# A nanobody against a LysM domain-containing protein

The target was a LysM domain-containing protein from Pseudonocardiaceae, possibly a single domain of it, and the binder was a 120-residue nanobody.

Target sequence: RQAPPAPAQQSAPVQQQQQQRSAPVQQQAAPAPVVVALPSSNPAGDYEIKAGDSLSKIADELKVEGGWAKLHELNKDFIPNADLIMPGMKIATK

Starting design: QVQLQESGGGLVQPGGSLRLSCTASESISNLYMVGWYRQISGKERELVARIYSEGGPTDYSDSVKGRFTITRDNTKNTVYLQMNSLKRGDTAVYYCNAYKRIPGAFLQIWGQGTQVTVSS

Predicted starting complex, target first:
């Protein structure tokens, strides 16, 4: 067995030893990354997404009754995540 | 795997300023979109600001327009949220969020959050 270079080992479980060091007490782990399906254009789309758009902004600009939630509902088969839209896609607004 | 690390939160008086930083474990030019969300106690998480890596513009919620500015510094691999004219209603946990394009999908990544408290 190699001397633990700095290491290495397994020196791990000795709670008592002064790890006390402020070994990084993990802050609450960040959530695991999530795989999100790509959005796509709605064939019935009447509005082209521009850079910087959000469903909320579009709903406000076009005065969509029901707001962004209505826009998401109209495009539910094409926009799996309401926050994830891409410039150039077409969405239905009515 | 891509990780996001927030910093810069803290306690500040009304009218004060803070700058939040979000540093990614890989180049931010490889991320589709980086942004900040916040969760005010008792409310759902809401968008604050975001910036698109593909030469895209910025987007701000109405509640922070004119007071907050999102920028990025590719050389430091960091996205900043400059928060000015802070109000008690801005008290929240602020989360960095990003999307990375992967084959056939996006990978959505969140940081752990940093607390901002606006109080006299």
């Amino acid at each position: 067995r190699q001397a633990p270079p700095a290491p290495a080992q397994q020196s791990a479980p000795v709670q008592q030893q002064q790890q006390q060091r402020s070994a990084p007490v993990q802050q609450q782990a960040a959530p695991a990354p999530v795989v999100v399906a790509l959005p796509s254009s709605n064939p019935a789309g009447d509005y082209e997404i521009k850079a910087g758009d959000s469903l909320s902004k579009i709903a406000d600009e076009l005065k969509v009754e029901g707001g962004w939630a209505k826009l998401h509902e109209l495009n539910k088969d094409f926009i799996p995540n309401a926050d994830l839209i891409m410039p150039g896609m077409k969405i239905a607004t009515k | 795997q891509v990780q996001l690390q927030e910093s810069g939160g803290g306690l500040v008086q009304p009218g004060g300023s803070l700058r939040l930083s979000c540093t990614a474990s890989e180049s931010i030019s490889n991320l589709y979109m980086v942004g900040w969300y916040r969760q005010i106690s008792g409310k759902e998480r809401e968008l604050v600001a975001r910036i698109y890596s593909e030469g895209g513009p910025t987007d701000y919620s109405d509640s922070v327009k004119g007071r907050f500015t999102i920028t990025r510094d590719n050389t430091k691999n960091t996205v900043y949220l400059q928060m000015n004219s802070l109000k008690r209603g801005d008290t929240a946990v602020y989360y960095c969020n990003a999307y990375k394009r992967i084959p056939g999908a996006f990978l959505q990544i969140w940081g752990q959050g940093t607390q901002v408290t606006v109080s006299s």

Every structure and binding effect described here was computed, and none was measured. Numbering is sequential along each chain and follows no antibody scheme.

In the starting model, the binder's CDR3 ran alongside a target strand, with F106 and Q108 making backbone hydrogen bonds to target V36 and V34. F106 also lay against target L38, L84 and M86. Binder Y37 and R50 hydrogen-bonded to target D83, and binder D59 formed a salt bridge with target K57. Framework residues W110 and Q112 rested on the target's A29 to P31 stretch.

Each step was made on the incumbent, the best design so far, and its mutations were kept only if they improved on it.

## CDR3 and the rim of the target's D83 loop

Step 1 changed Y to I at position 99 and Q to I at position 108, and the pair was predicted to bind worse. Binder Y99 had hydrogen-bonded to target N81 and leaned on L84, while Q108 had paired with target V34. The variant could not be placed reliably, so neither mutation could be singled out.

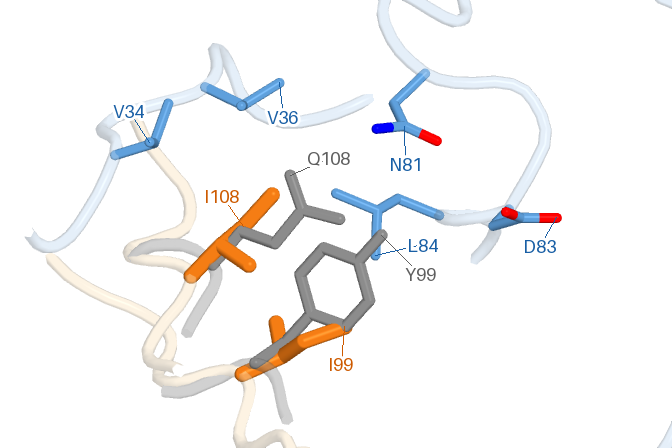
Positions 99 and 108 mutated to I near target V34, V36, N81, D83 and L84, with old side chains gray, new ones orange and target residues blue. The close-ups each come from a single predicted structure, whose polar contacts are dashed; only those that persist from model to model count as bonds in the text.

Step 2 combined Y to L at position 32 with R to H at position 50. Predicted affinity decreased, and no dependable pose emerged. Binder Y32 had contacted target L84 and hydrogen-bonded to the I85 backbone, and R50 had reached the D83 backbone. Leucine lacks a hydroxyl and histidine is shorter than arginine, so either bond may have been lost.

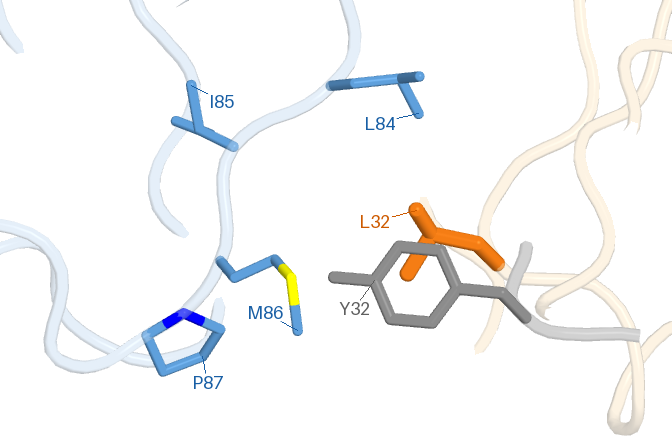
Y to L at position 32, beside target L84 to P87.

In step 3, D to S at position 59 and F to L at position 106 left predicted affinity about the same. Serine gave up the salt bridge to target K57. Leucine kept the backbone bond to target V36 and the contacts with L38 and L84, but lost M86. New contacts, including binder Y52 with target I85 and P87, may have offset these and other losses. The starting design remained the incumbent.

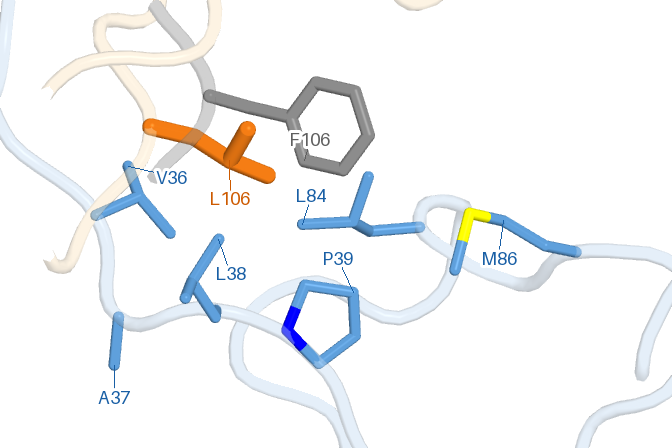
F to L at position 106, among target V36 to P39, L84 and M86.

Step 4, R to E at position 50 with D to Y at position 59, was computed to be unfavorable. The pose was uncertain, but glutamate would have brought a negative charge near target D83, and tyrosine could not have kept the salt bridge to target K57.

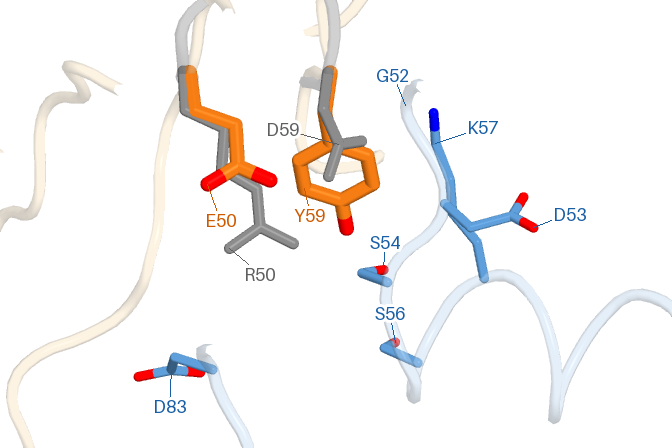
R to E at position 50 and D to Y at position 59, laid onto the earlier pose near target D53, K57 and D83.

With Y to H at position 32 and Q to M at position 108, step 5 was expected to be a weaker binder. The original residues had touched target L84 and I85, and V34, respectively. Without a trustworthy pose for the variant, the cause stayed unresolved.

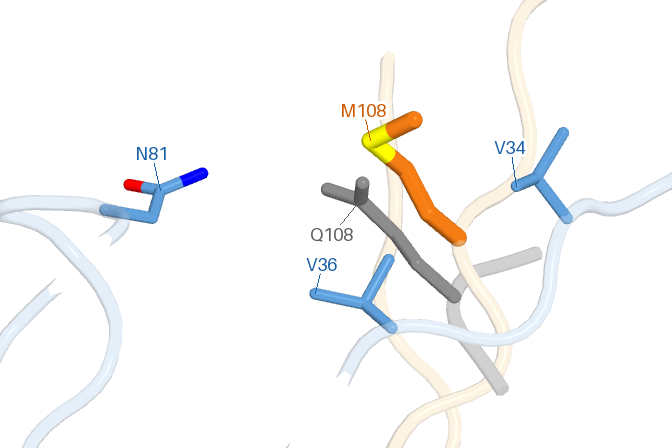
Q to M at position 108, near target V34, V36 and N81.

## Target D83 and the hydrophobic patch beside it

Step 6 changed M to R at position 33 and Q to I at position 108. It was predicted to bind better and became the incumbent. Methionine had only grazed target D83, whereas arginine formed a salt bridge with it and hydrogen-bonded to its backbone. Binder I108 kept the backbone bond to target V34 and settled against V36, a natural partner for a branched hydrophobic side chain.

The pose shifted as well. Binder Y99 gained a hydrogen bond to target D83, Y32 lost its bond to target I85, and R50 now held D83 by a salt bridge without the backbone bond. The added charge pairing was a plausible source of the gain, although neither mutation was tested alone.

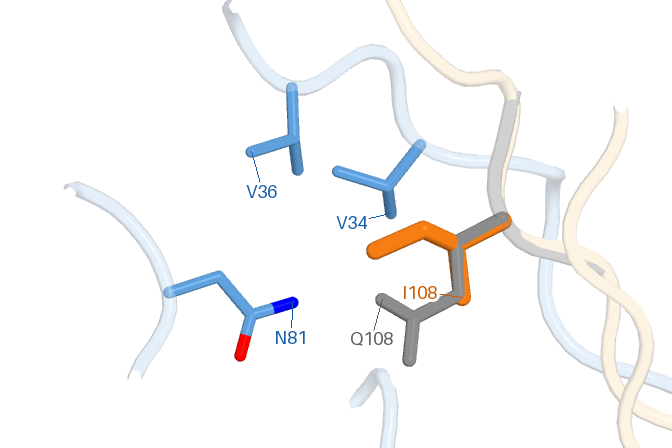
Q to I at position 108 near target V34, V36 and N81, with the old binder laid onto the new pose.

Step 7 made a single mutation, R to L at position 101, and predicted affinity was lower. Arginine had rested against target L38, which leucine only brushed. In this pose, the shorter side chain may have lacked the reach.

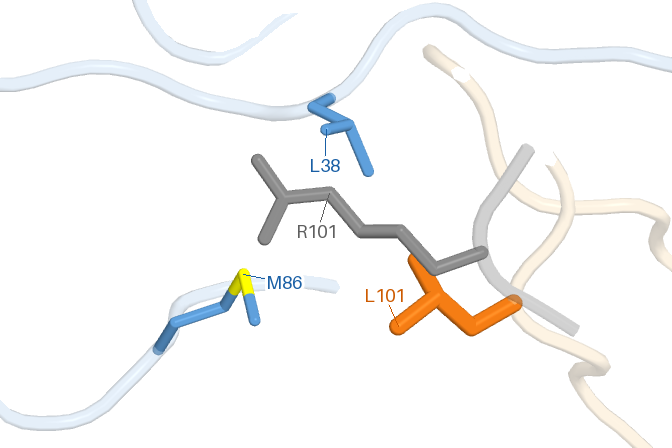
R to L at position 101, near target L38 and M86.

Step 8 paired R to F at position 50 with I to T at position 109 and was predicted to bind much worse, with no reliable placement. Phenylalanine could not replace the salt bridge to target D83, and threonine offered less nonpolar surface where isoleucine had met target P33. Either could have contributed.

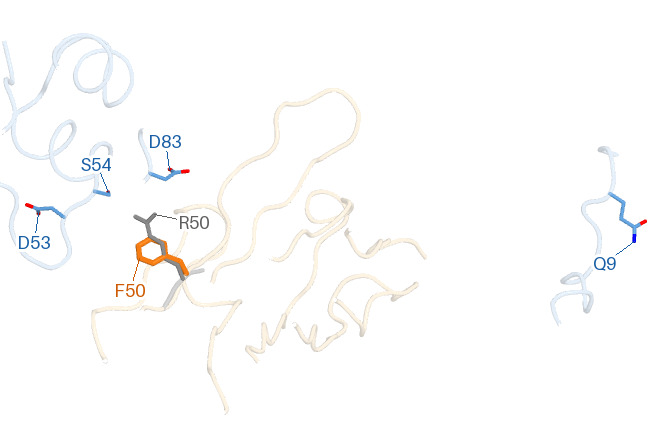
R to F at position 50, near target D53, S54 and D83.

For step 9, R to Y at position 33 and F to V at position 106, predicted affinity decreased sharply. The model settled on no clear pose. Tyrosine removed a positive charge from beside target D83, and valine was probably too small to span target L38, L84 and M86 as phenylalanine had.

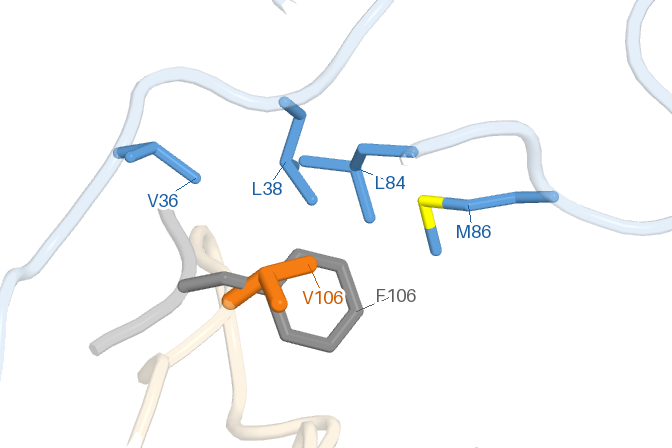
F to V at position 106, among target V36, L38, L84 and M86.

## CDR1 and the target's D83 to P87 loop

Step 10 changed Y to F at position 32 and R to I at position 33, a combination computed to be strongly unfavorable. Binder Y32 had only skimmed target L84 to P87, while R33 had held both the side chain and the backbone of D83. Losing arginine was therefore the likelier cause, though the undefined pose could not confirm it.

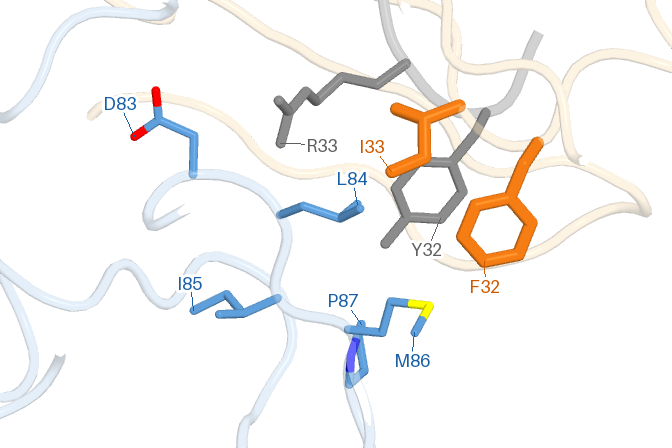
Y to F at position 32 and R to I at position 33, along target D83 to P87.

In step 11, S to L at position 29 made no appreciable difference to predicted affinity and was not kept. Neither residue made steady contact with the target, and the loss of binder Q112's contact with target Q28 had no evident cost.

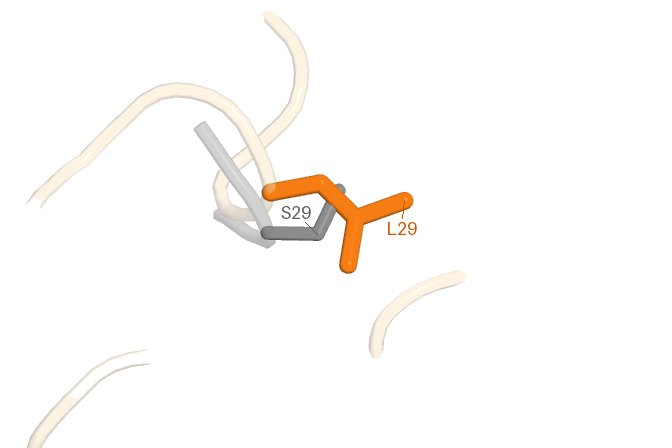
S to L at position 29, with no target residue close enough to draw.

Step 12, Y to W at position 32 with I to V at position 109, was expected to be a weaker binder. Tryptophan made firmer contact with target L84, but the smaller valine hardly reached target P33. Binder Q1 also lost P33, and Q112 lost its backbone bond to target Q28 and its contact with A29. Loosening along that stretch may have outweighed the added contact.

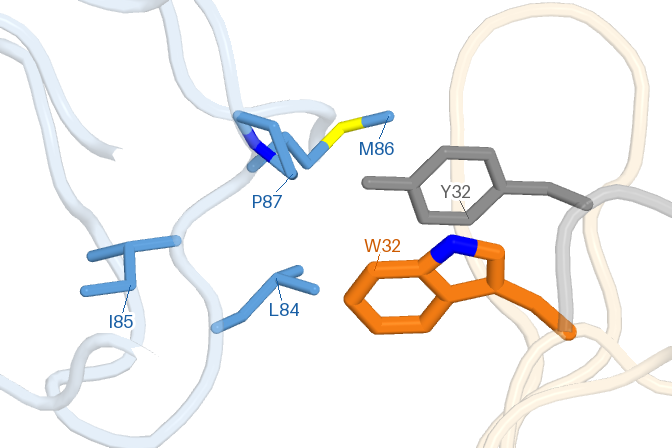
Y to W at position 32, beside target L84 to P87.

Step 13 combined Y to V at position 32 with Y to Q at position 99. Predicted affinity was far lower, and the binder's position was uncertain. Y99 had hydrogen-bonded to target N81 and D83 and covered L84. Removing both aromatic rings may have left too little nonpolar surface facing L84.

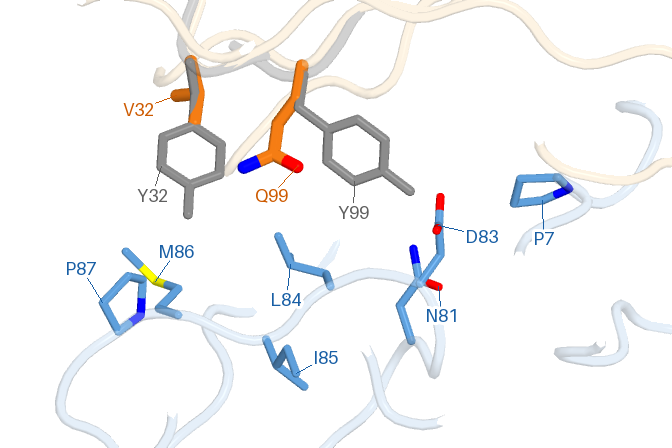
Y to V at position 32 and Y to Q at position 99, laid onto the earlier pose near target N81 and D83 to P87.

## Around target L84, L38 and A51

Step 14 changed only Y to I at position 99. Predicted affinity increased, and this design became the incumbent. Isoleucine gave up the hydrogen bonds to target N81 and D83 but stayed against L84, and the pose shifted. Binder G104 gained a backbone bond to target L38, F106 reached target P39, and Y32 recovered its bond to target I85, while Q112 lost its bond to target Q28.

A compact hydrophobic residue may have let CDR3 seat more closely. Both I99 and I108 had been present in the unfavorable step 1, which lacked R33, suggesting that their value depended on that arginine.

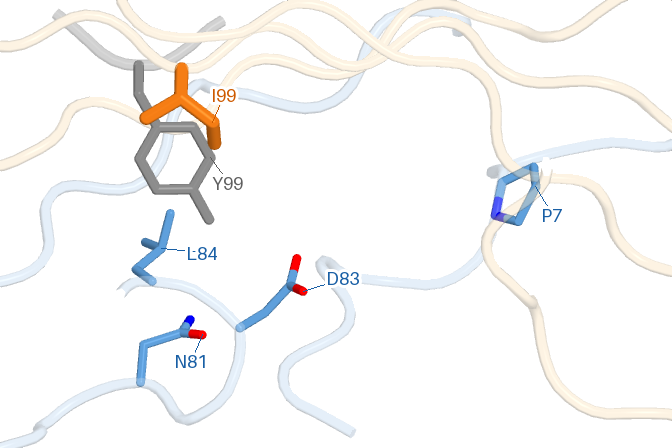
Y to I at position 99, near target N81, D83 and L84.

With R to W at position 33 and I to L at position 99, step 15 was predicted to bind far worse and gave no credible pose. Tryptophan could not form arginine's salt bridge to target D83. Leucine might have fitted differently against target L84, but its effect could not be separated.

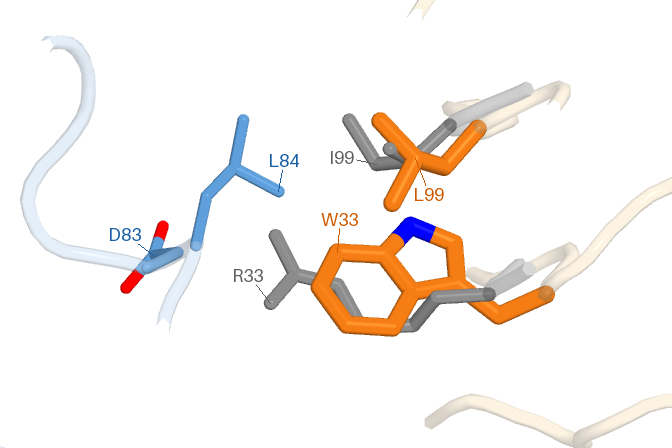
R to W at position 33 and I to L at position 99, near target D83 and L84.

Step 16 changed P to I at position 57 and R to L at position 101. The pair was computed to be favorable and became the incumbent. Binder I57 kept proline's contact with target A51 but not with G52. L101 lay against target L38, which R101 had only brushed in the preceding incumbent, and Q112 regained its bond to target Q28. Leucine had been unfavorable in step 7, so the intervening pose shift may have brought L38 within reach, or I57 may have supplied the gain.

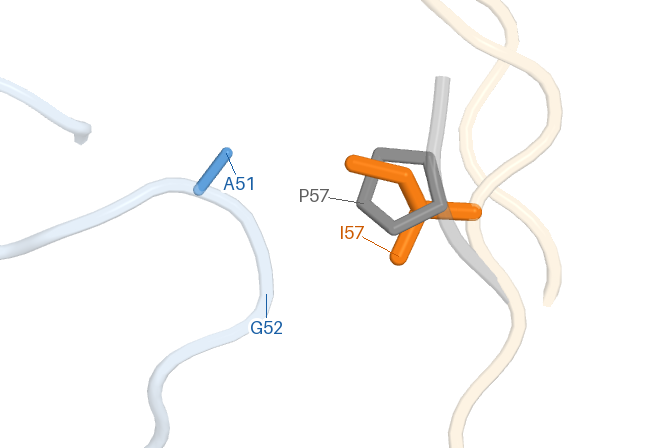
P to I at position 57, near target A51 and G52.

## The interface as a whole

The step 16 design was the best overall. It carried R33, I57, I99, L101 and I108, had a confidently modelled interface, and was predicted to bind far better than the start.

Final design: QVQLQESGGGLVQPGGSLRLSCTASESISNLYRVGWYRQISGKERELVARIYSEGGITDYSDSVKGRFTITRDNTKNTVYLQMNSLKRGDTAVYYCNAIKLIPGAFLIIWGQGTQVTVSS

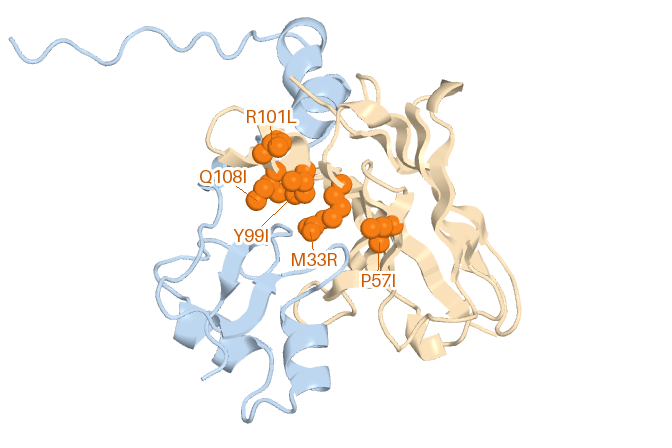
The final complex, with the target pale blue, the binder pale orange and side chains that differ from the start as orange spheres.

The predictions favored positive charge around target D83, supplied by binder R33 and R50 and supported by a hydrogen bond from Y37. They also favored a CDR3 that paired its backbone with target V34, V36 and L38 through binder positions 108, 106 and 104. Hydrophobic side chains completed that surface: I99 on target L84, L101 on L38, I108 on V36 and L84, and the broad F106 across L38, P39, L84 and M86. At the edges, binder Y32 bonded to target I85, I57 met A51, D59 paired with K57, and L107, I109 and W110 covered P33 and P31.

The predictions argued against replacing R33, R50 or Y32, shrinking F106 to valine, or trimming I109, although all of those changes were tested only in pairs. Adding hydrophobic bulk away from the target, as at position 29, brought no predicted benefit. The leucine and isoleucines introduced into CDR3 were favored only with R33 in place and could be unfavorable in other combinations.